The target is large ribosomal subunit protein bL17.

Target sequence: MRHRHGLRKLNRTSSHRLAMLRNMSNSLIEHEVIKTTLPKAKELRKVVEPLITLGKKPSLANRRLAFNRLRDRDSVTKLFEVLGPRYATRPGGYLRVLKFGFRVGDNAPMALVELLDRPEVEEVEVQEAE

Starting antibody Fv, numbered sequentially along each chain: VH: QVQLKQSGPGLVQPSQSLSITCTVSGFSLTDVNIHWVRQSPGKGLEWLGVIRSDGSTKYNTPFTSRLSINKDNSKSQVFFKMNSLQSNDTAIYYCARTFSKYGDEFAYWGQGTLVTVSA VL: DILLTQSPVILSVSPGERVSFSCRASQSIQNHLHWYQQRTNGSPRLLIKYASSLEDGIPSRFSGSGSGTDFTLSINSVESEDIADYYCQQFRKYPYTFGAGTKLELK

Backbone model:
């Protein structure tokens, strides 16, 4: 059972976790393939897929919403200029989470998170997130 | 304002080299990719290659042995060099940039450089 | 290499008419196709990216559709300033390739 201190820590933890997920979202948008723990990868999918859906509907309001989430101008630019058009007709699921072994030391389950339907010409560099 | 200005037209003798400088303004070469495309009456638009924001290159296969694309980010210049020109290399040569280093579209184009290879 | 076949070679229309440009790819390119306009003595101009996404500053009379192998550029009411050559370009695979173009002219 979590006590009252856990609830206050949850608020601080929620701010840290939101900042971490924002940084991971920016990294995924930039690099299109990242490596992280499996639990973080599943949470990241829940954050990034709505952002890509937002990118399919360009407007000043939607760009502002995306910036409020990402706080990174380059990521918002790519979201609306590249990712939105890329997935314009895709019915759903823009990301794939692949199991990717275990981390040395603590044996944490790892995953690759990747954006789908990349042009074959696109170069991809896997980035370690967090 | 975004601009790509190309060095002027050229008359080239057979077997000689072509050099074109694309001088850019209004953006940084580290934020975009620069493509080279030529246009001839017989073959239309033909992609020649790219120099990317990070300096890596890719060339269209028929040109890999005679094409070199380089840049100087601090001078805002991209250098196109092609060796061993023949008459079928007569064309208008363009540099073009993407919107960002993430893009694949040719969003802004230079004015073109007419290159005539004499018979 | 991926071949793009544009048809027809020439479109002759009256002002105000609707016109469509065809581009057919030799293999599936998903929506990895751009459209360009080139006026006489001008450089190419980006109109549409990813088959259907209208570029900022391009008039809303232009639209694009299609995916896979069959793509269409449309002008719903042709204006005199639309006299140009129109090219499709694929960016699915290297080398990037262009169609041979369709010339739009007024009757």
């Amino acid at each position: 059972m979590r006590h009252r201190h856990g609830l206050r820590k949850l608020n601080r933890t929620s701010s840290h976790r939101l900042a971490m997920l924002r940084n991971m979202s920016n990294s995924l948008i930039e690099h299109e393939v990242i490596k992280t723990t499996l639990p973080k990868a599943k949470e990241l999918r829940k954050v990034v897929e709505p952002l890509i859906t937002l990118g399919k509907k360009p407007s000043l309001a939607n760009r502002r919403l995306a910036f409020n989430r990402l706080r990174d101008r380059d990521s918002v630019t790519k979201l609306f200029e590249v990712l939105g058009p890329r997935y314009a007709t895709r019915p759903g699921g823009y990301l794939r989470v692949l199991k990717f072994g275990f981390r040395v030391g603590d044996n944490a389950p790892m995953a690759l998170v990747e954006l789908l339907d990349r042009p074959e010409v696109e170069e991809v560099e896997v980035q370690e997130a967090e | 304002q975004v601009q790509l200005k190309q060095s002027g037209p050229g008359l080239v003798q057979p077997s000689q080299s072509l050099s074109i400088t694309c001088t850019v303004s209004g953006f940084s070469l580290t934020d975009v990719n620069i493509h080279w495309v030529r246009q001839s009456p017989g073959k239309g638009l033909e992609w020649l290659g790219v120099i990317r924001s990070d300096g890596s290159t890719k060339y269209n296969t028929p040109f890999t042995s005679r094409l070199s694309i380089n840049k100087d980010n601090s001078k805002s210049q991209v250098f196109f060099k092609m060796n061993s020109l023949q008459s079928n290399d007569t064309a208008i040569y363009y540099c073009a940039r993407t919107f960002s280093k993430y893009g694949d579209e040719f969003a802004y184009w230079g004015q073109g450089t007419l290159v005539t290879v004499s018979a | 290499d991926i071949l793009l076949t544009q048809s027809p070679v020439i479109l002759s229309v009256s002002p105000g008419e609707r016109v469509s440009f065809s581009c057919r790819a030799s293999q599936s390119i998903q929506n990895h196709l751009h459209w360009y306009q080139q006026r006489t003595n001008g450089s190419p101009r980006l109109l549409i990216k990813y088959a259907s996404s209208l570029e900022d500053g391009i008039p809303s009379r232009f639209s694009g559709s299609g995916s896979g192998t069959d793509f269409t550029l449309s002008i719903n009411s042709v204006e005199s300033e639309d006299i140009a050559d129109y090219y499709c370009q694929q960016f699915r695979k290297y080398p990037y390739t262009f169609g041979a173009g369709t010339k739009l002219e007024l009757k």

The structures and binding effects described here are plausible, but all are computed rather than measured.

Step 1 combines heavy-chain Y102Q in CDR-H3 with light-chain K93M in CDR-L3, and is predicted to weaken binding greatly. In the starting design, the tyrosine lies against target K78 and the lysine against target E120. The variant cannot be placed reliably on the target, so its contacts are unknown. Losing the aromatic ring or the positive charge could be responsible. The starting design remains the parent, the best design so far on which each step builds.

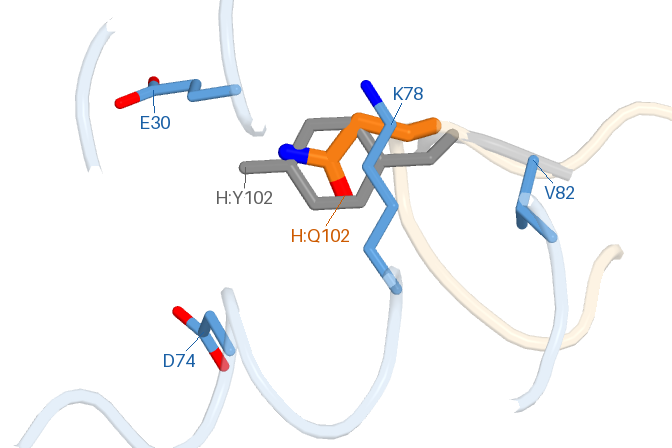
Heavy-chain Y102Q, with the old side chain in gray, the new one in orange, and target E30, D74, K78 and V82 in blue. These views use one predicted model apiece and draw its polar contacts as dashes; the text follows the consensus of the predictions, so the two can differ.

Step 2, heavy-chain G103S in CDR-H3, is expected to hurt. Glycine and serine both only graze target V82, so the contacts do not explain the loss. The loop may need a backbone shape that glycine adopts more easily, and G103 stays.

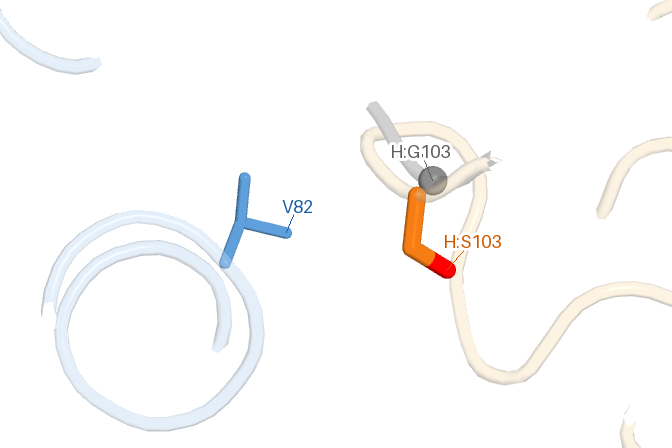
Heavy-chain G103S beside target V82.

Step 3 makes heavy-chain A107G, also in CDR-H3, and the predicted effect is neutral. Neither residue keeps a lasting contact with the target, which fits a methyl group that matters little to the interface. The parent is unchanged.

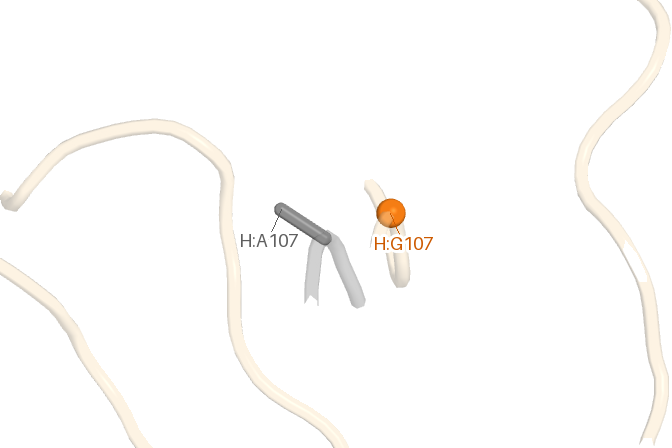
Heavy-chain A107G, with no target residue near enough to show.

In step 4, light-chain H32V in CDR-L1 underperforms badly in silico. The histidine rests against target P119, whereas the valine variant has no dependable modelled position on the target. Flat rings stack well on proline, and a short, branched valine probably cannot supply that surface. H32 is retained.

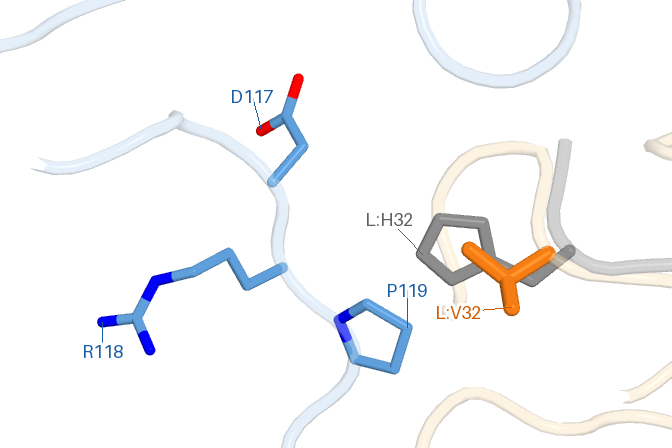
Light-chain H32V near target D117, R118 and P119.

Step 5, light-chain R92L/Y96F in CDR-L3, is predicted to strengthen binding. The arginine lies along target E120, forms a salt bridge with it and donates a hydrogen bond to the backbone of target R118. Leucine gives these up, keeping only the backbone-to-backbone hydrogen bond with E120. Phenylalanine meets target V121 as the tyrosine did, while light-chain F91 loses its packing against target P119.

The contacts do not account for the gain. Exposed salt bridges often contribute little, and removing a hydroxyl may suit the nonpolar valine, but neither substitution can be credited alone. Both pass into the new parent.

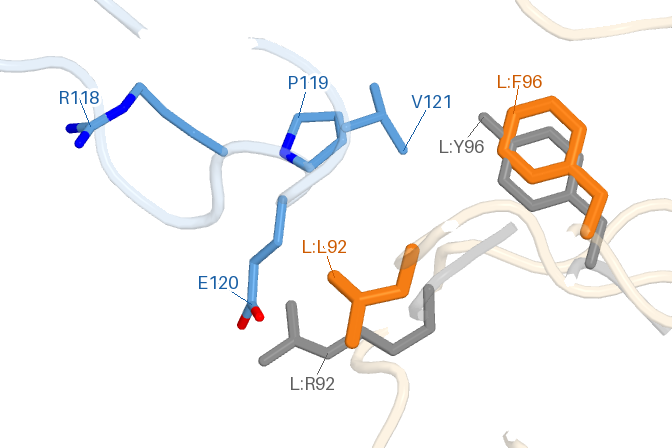
Light-chain R92L/Y96F with target R118, P119, E120 and V121.

Step 6 makes light-chain L92Y, and the predicted effect is positive. Tyrosine packs against target P119 and E120, preserves the backbone pairing with E120 and extends it to target V121. A hydrogen bond from light-chain H32 to the backbone of target D117 disappears. The broad ring probably seats CDR-L3 more closely along this target loop, outweighing that loss. Y92 is carried forward.

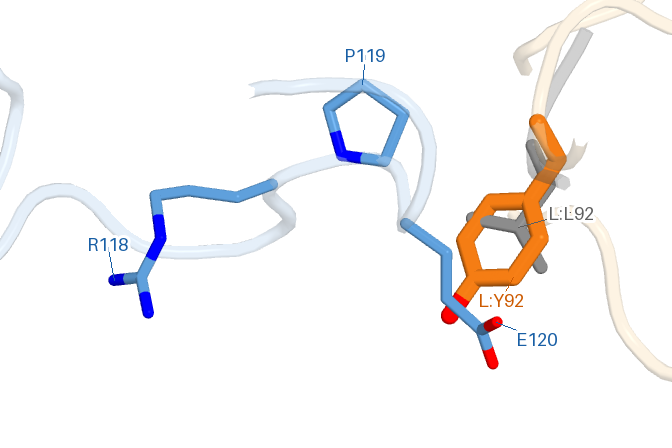
Light-chain L92Y with target R118, P119 and E120.

Step 7 pairs heavy-chain F99Y in CDR-H3 with light-chain Q30Y in CDR-L1, and is expected to make little difference. Either ring at heavy-chain 99 just brushes target E81, and either residue at light-chain 30 sits against target D117. The added bulk appears to find nothing new, and neither substitution is kept.

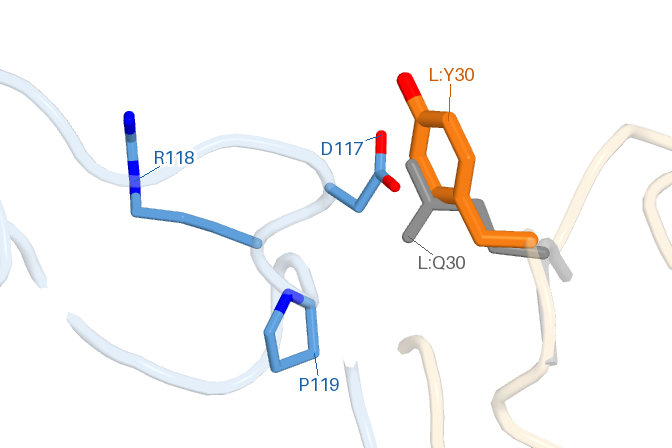
Light-chain Q30Y near target D117, R118 and P119.

In step 8, light-chain S53K/Y92L is predicted to weaken binding sharply. Position 53, in CDR-L2, makes only glancing contact with target P85 as serine or lysine. Leucine at 92 gives up the packing against target P119 and E120 and the backbone bond to target V121. Reversing step 6 probably explains part of the loss, and the lysine may add a cost that its contacts do not reveal. The parent stands.

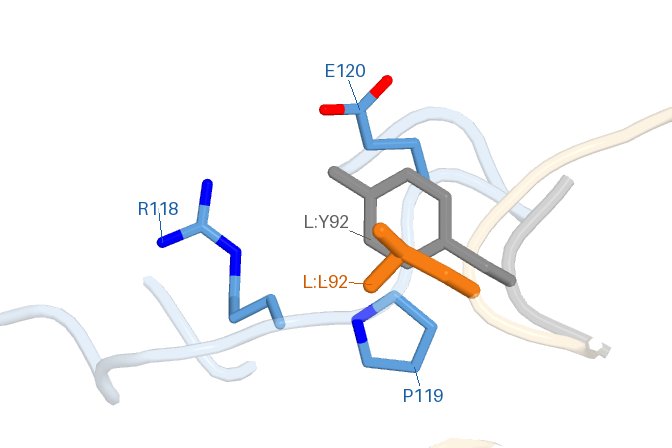
Light-chain Y92L with target R118, P119 and E120.

Step 9, light-chain Y50K in CDR-L2, has a strongly negative predicted effect. Tyrosine covers target P85 and R86, while lysine shifts to target V82 and P85. A ring can lie flat against both proline and arginine. Lysine offers a narrower surface and may be repelled by R86, so the site probably prefers an uncharged aromatic residue. Y50 stays.

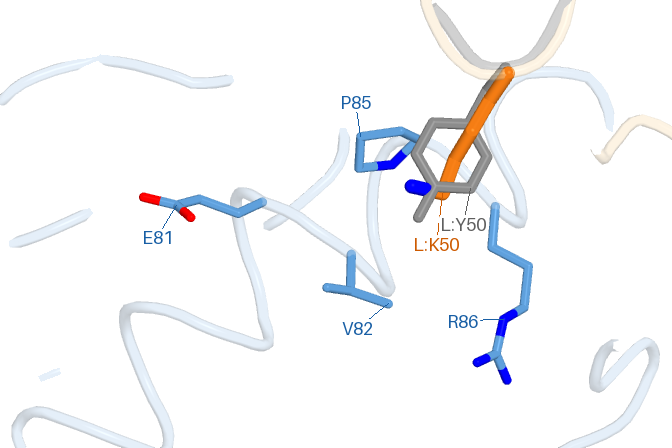
Light-chain Y50K among target E81, V82, P85 and R86.

Step 10 joins heavy-chain K101N in CDR-H3 to light-chain Y94I in CDR-L3, and is expected to hurt considerably. The lysine's salt bridge to target D74 vanishes, and asparagine finds no stable partner. Isoleucine still meets target V121, as tyrosine did. Heavy-chain S100 also loses its hydrogen bond to target E81, and light-chain K93 its packing against target E120. The lost charge pair is a plausible cause, but both loops are disturbed and the effects cannot be separated. The pair is discarded.

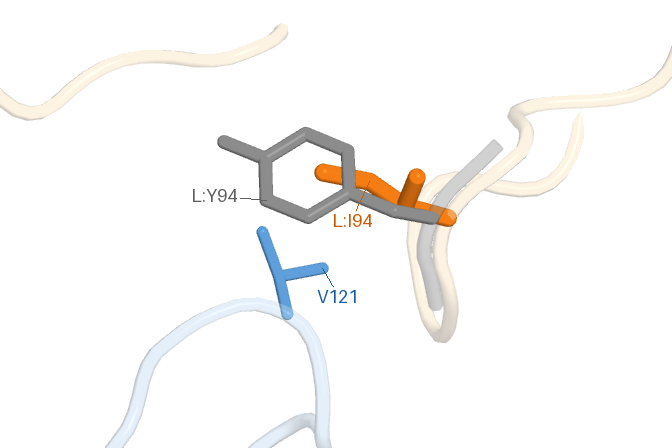
Light-chain Y94I beside target V121.

With light-chain Y92R/Y94E, step 11 underperforms the parent by a wide margin in silico. Arginine recovers its salt bridge to target E120 and its hydrogen bond to the target R118 backbone, but lacks tyrosine's contacts with target P119 and V121. Glutamate at 94 still touches V121, placing a charge against a nonpolar side chain, which is likely to be costly. Light-chain Q30 and H32 gain hydrogen bonds to target D117, apparently without compensating. Both tyrosines are retained.

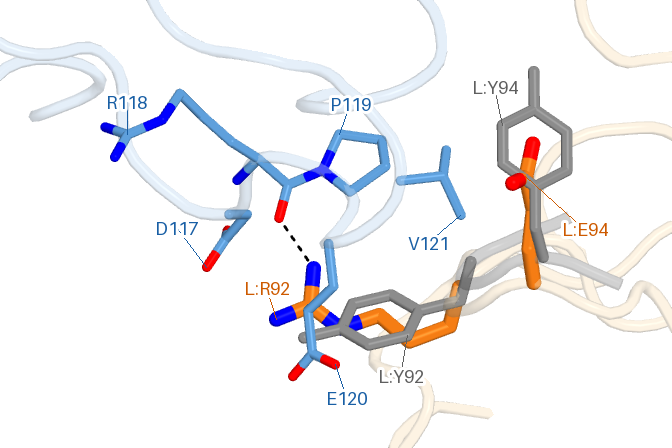
Light-chain Y92R/Y94E along target D117, R118, P119, E120 and V121.

Step 12 introduces light-chain S52I/F91Y, and the predicted effect is large and negative. In CDR-L2, isoleucine makes fuller contact with target T89 than serine did. In CDR-L3, either ring at 91 only skims target P119 and V121. Light-chain H32 and Y50 gain hydrogen bonds to the backbone of target D117 and E81, respectively. However, Y50 comes away from target R86, and light-chain N31 loses its bond to the target P85 backbone. As in step 9, a loosened hold around R86 may be the cost, though either substitution could cause it. Neither is adopted.

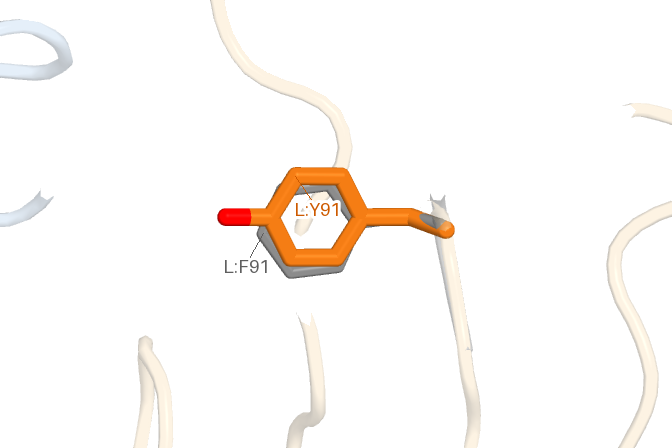
Light-chain F91Y, with no target residue near enough to show.

Step 13, light-chain Y92L/Y94F, is predicted to weaken binding. Leucine again keeps only the backbone pairing with target E120, while phenylalanine preserves the contact with target V121. Light-chain H32 gains packing against target D117 and a hydrogen bond to its backbone. Given step 6, losing the ring at 92 is the likelier cause, and the effect of Y94F alone remains unknown. The parent is kept.

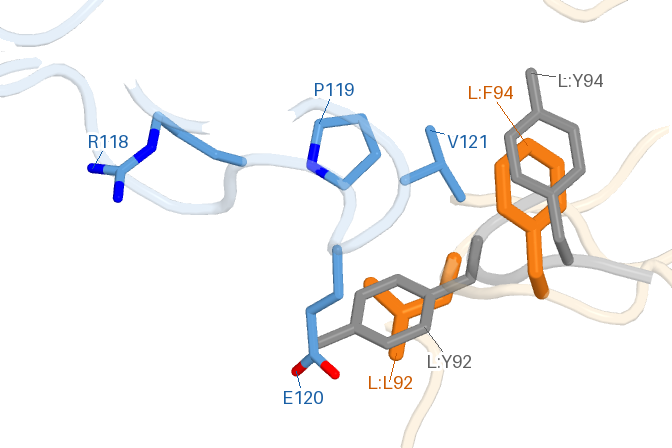
Light-chain Y92L/Y94F with target R118, P119, E120 and V121.

Step 14 combines heavy-chain D104K in CDR-H3 with light-chain S53I in CDR-L2, and is expected to help. The aspartate hardly reaches target V121, whereas lysine lies against it and forms a salt bridge with target E122. A long, positively charged side chain suits this pairing of nonpolar and acidic residues. Isoleucine turns serine's marginal contact with target P85 into hydrophobic packing, while light-chain F96 loses its packing against V121. Either substitution could supply the gain, and both are kept.

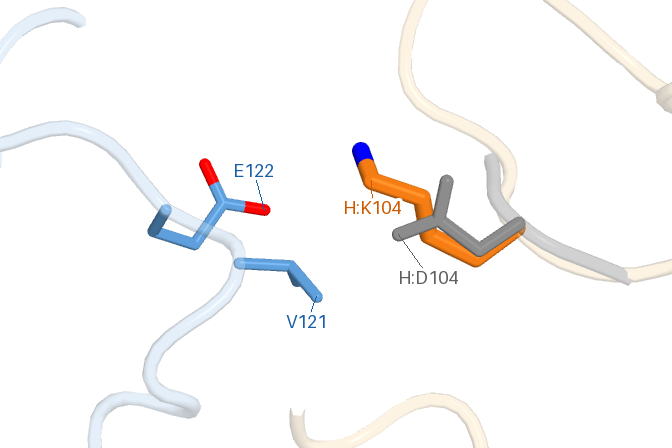
Heavy-chain D104K with target V121 and E122.

The best design overall is the product of step 14, carrying heavy-chain D104K and light-chain S53I/R92Y/Y96F. It far outperforms the starting design in silico, and its interface is modelled with confidence.

Final sequence: VH: QVQLKQSGPGLVQPSQSLSITCTVSGFSLTDVNIHWVRQSPGKGLEWLGVIRSDGSTKYNTPFTSRLSINKDNSKSQVFFKMNSLQSNDTAIYYCARTFSKYGKEFAYWGQGTLVTVSA VL: DILLTQSPVILSVSPGERVSFSCRASQSIQNHLHWYQQRTNGSPRLLIKYASILEDGIPSRFSGSGSGTDFTLSINSVESEDIADYYCQQFYKYPFTFGAGTKLELK

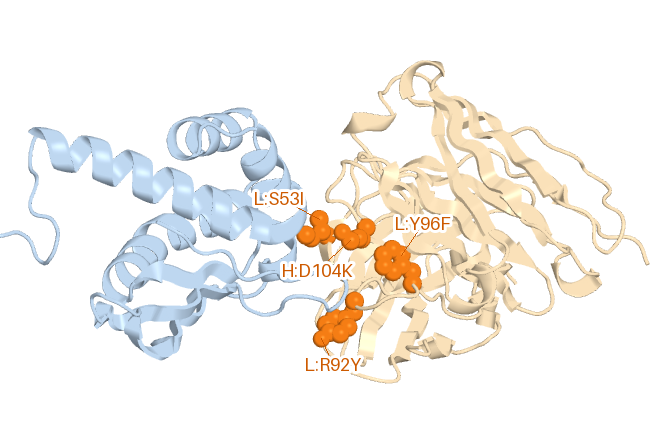
The whole final complex, with the target in pale blue, the binder in pale orange and the side chains that differ from the start as orange spheres.

Along the target loop from D117 to E122, the predictions favor ring packing and backbone pairing. Light-chain 92 does better as tyrosine than as leucine, and light-chain H32 supplies another ring against target P119. Light-chain K93 and Y94 meet target E120 and V121, although their individual importance is untested. At target P85 and R86, the favored arrangement is an aromatic light-chain Y50, backbone hydrogen bonds from light-chain N31 and possibly a hydrophobic residue at light-chain 53.

In the heavy chain, the predictions favor lysines at 101 and 104 facing target D74 and E122, and a tyrosine at 102 that lies against target D74, T77 and K78 and hydrogen bonds to target E30. Each of these preferences rests on paired substitutions. Glycine is preferred to serine at heavy-chain 103.

The predictions argue against valine at light-chain 32, lysine at light-chain 50 and, less certainly, a charge at light-chain 53 or 94. They also discourage trading ring packing for extra hydrogen bonds to target D117.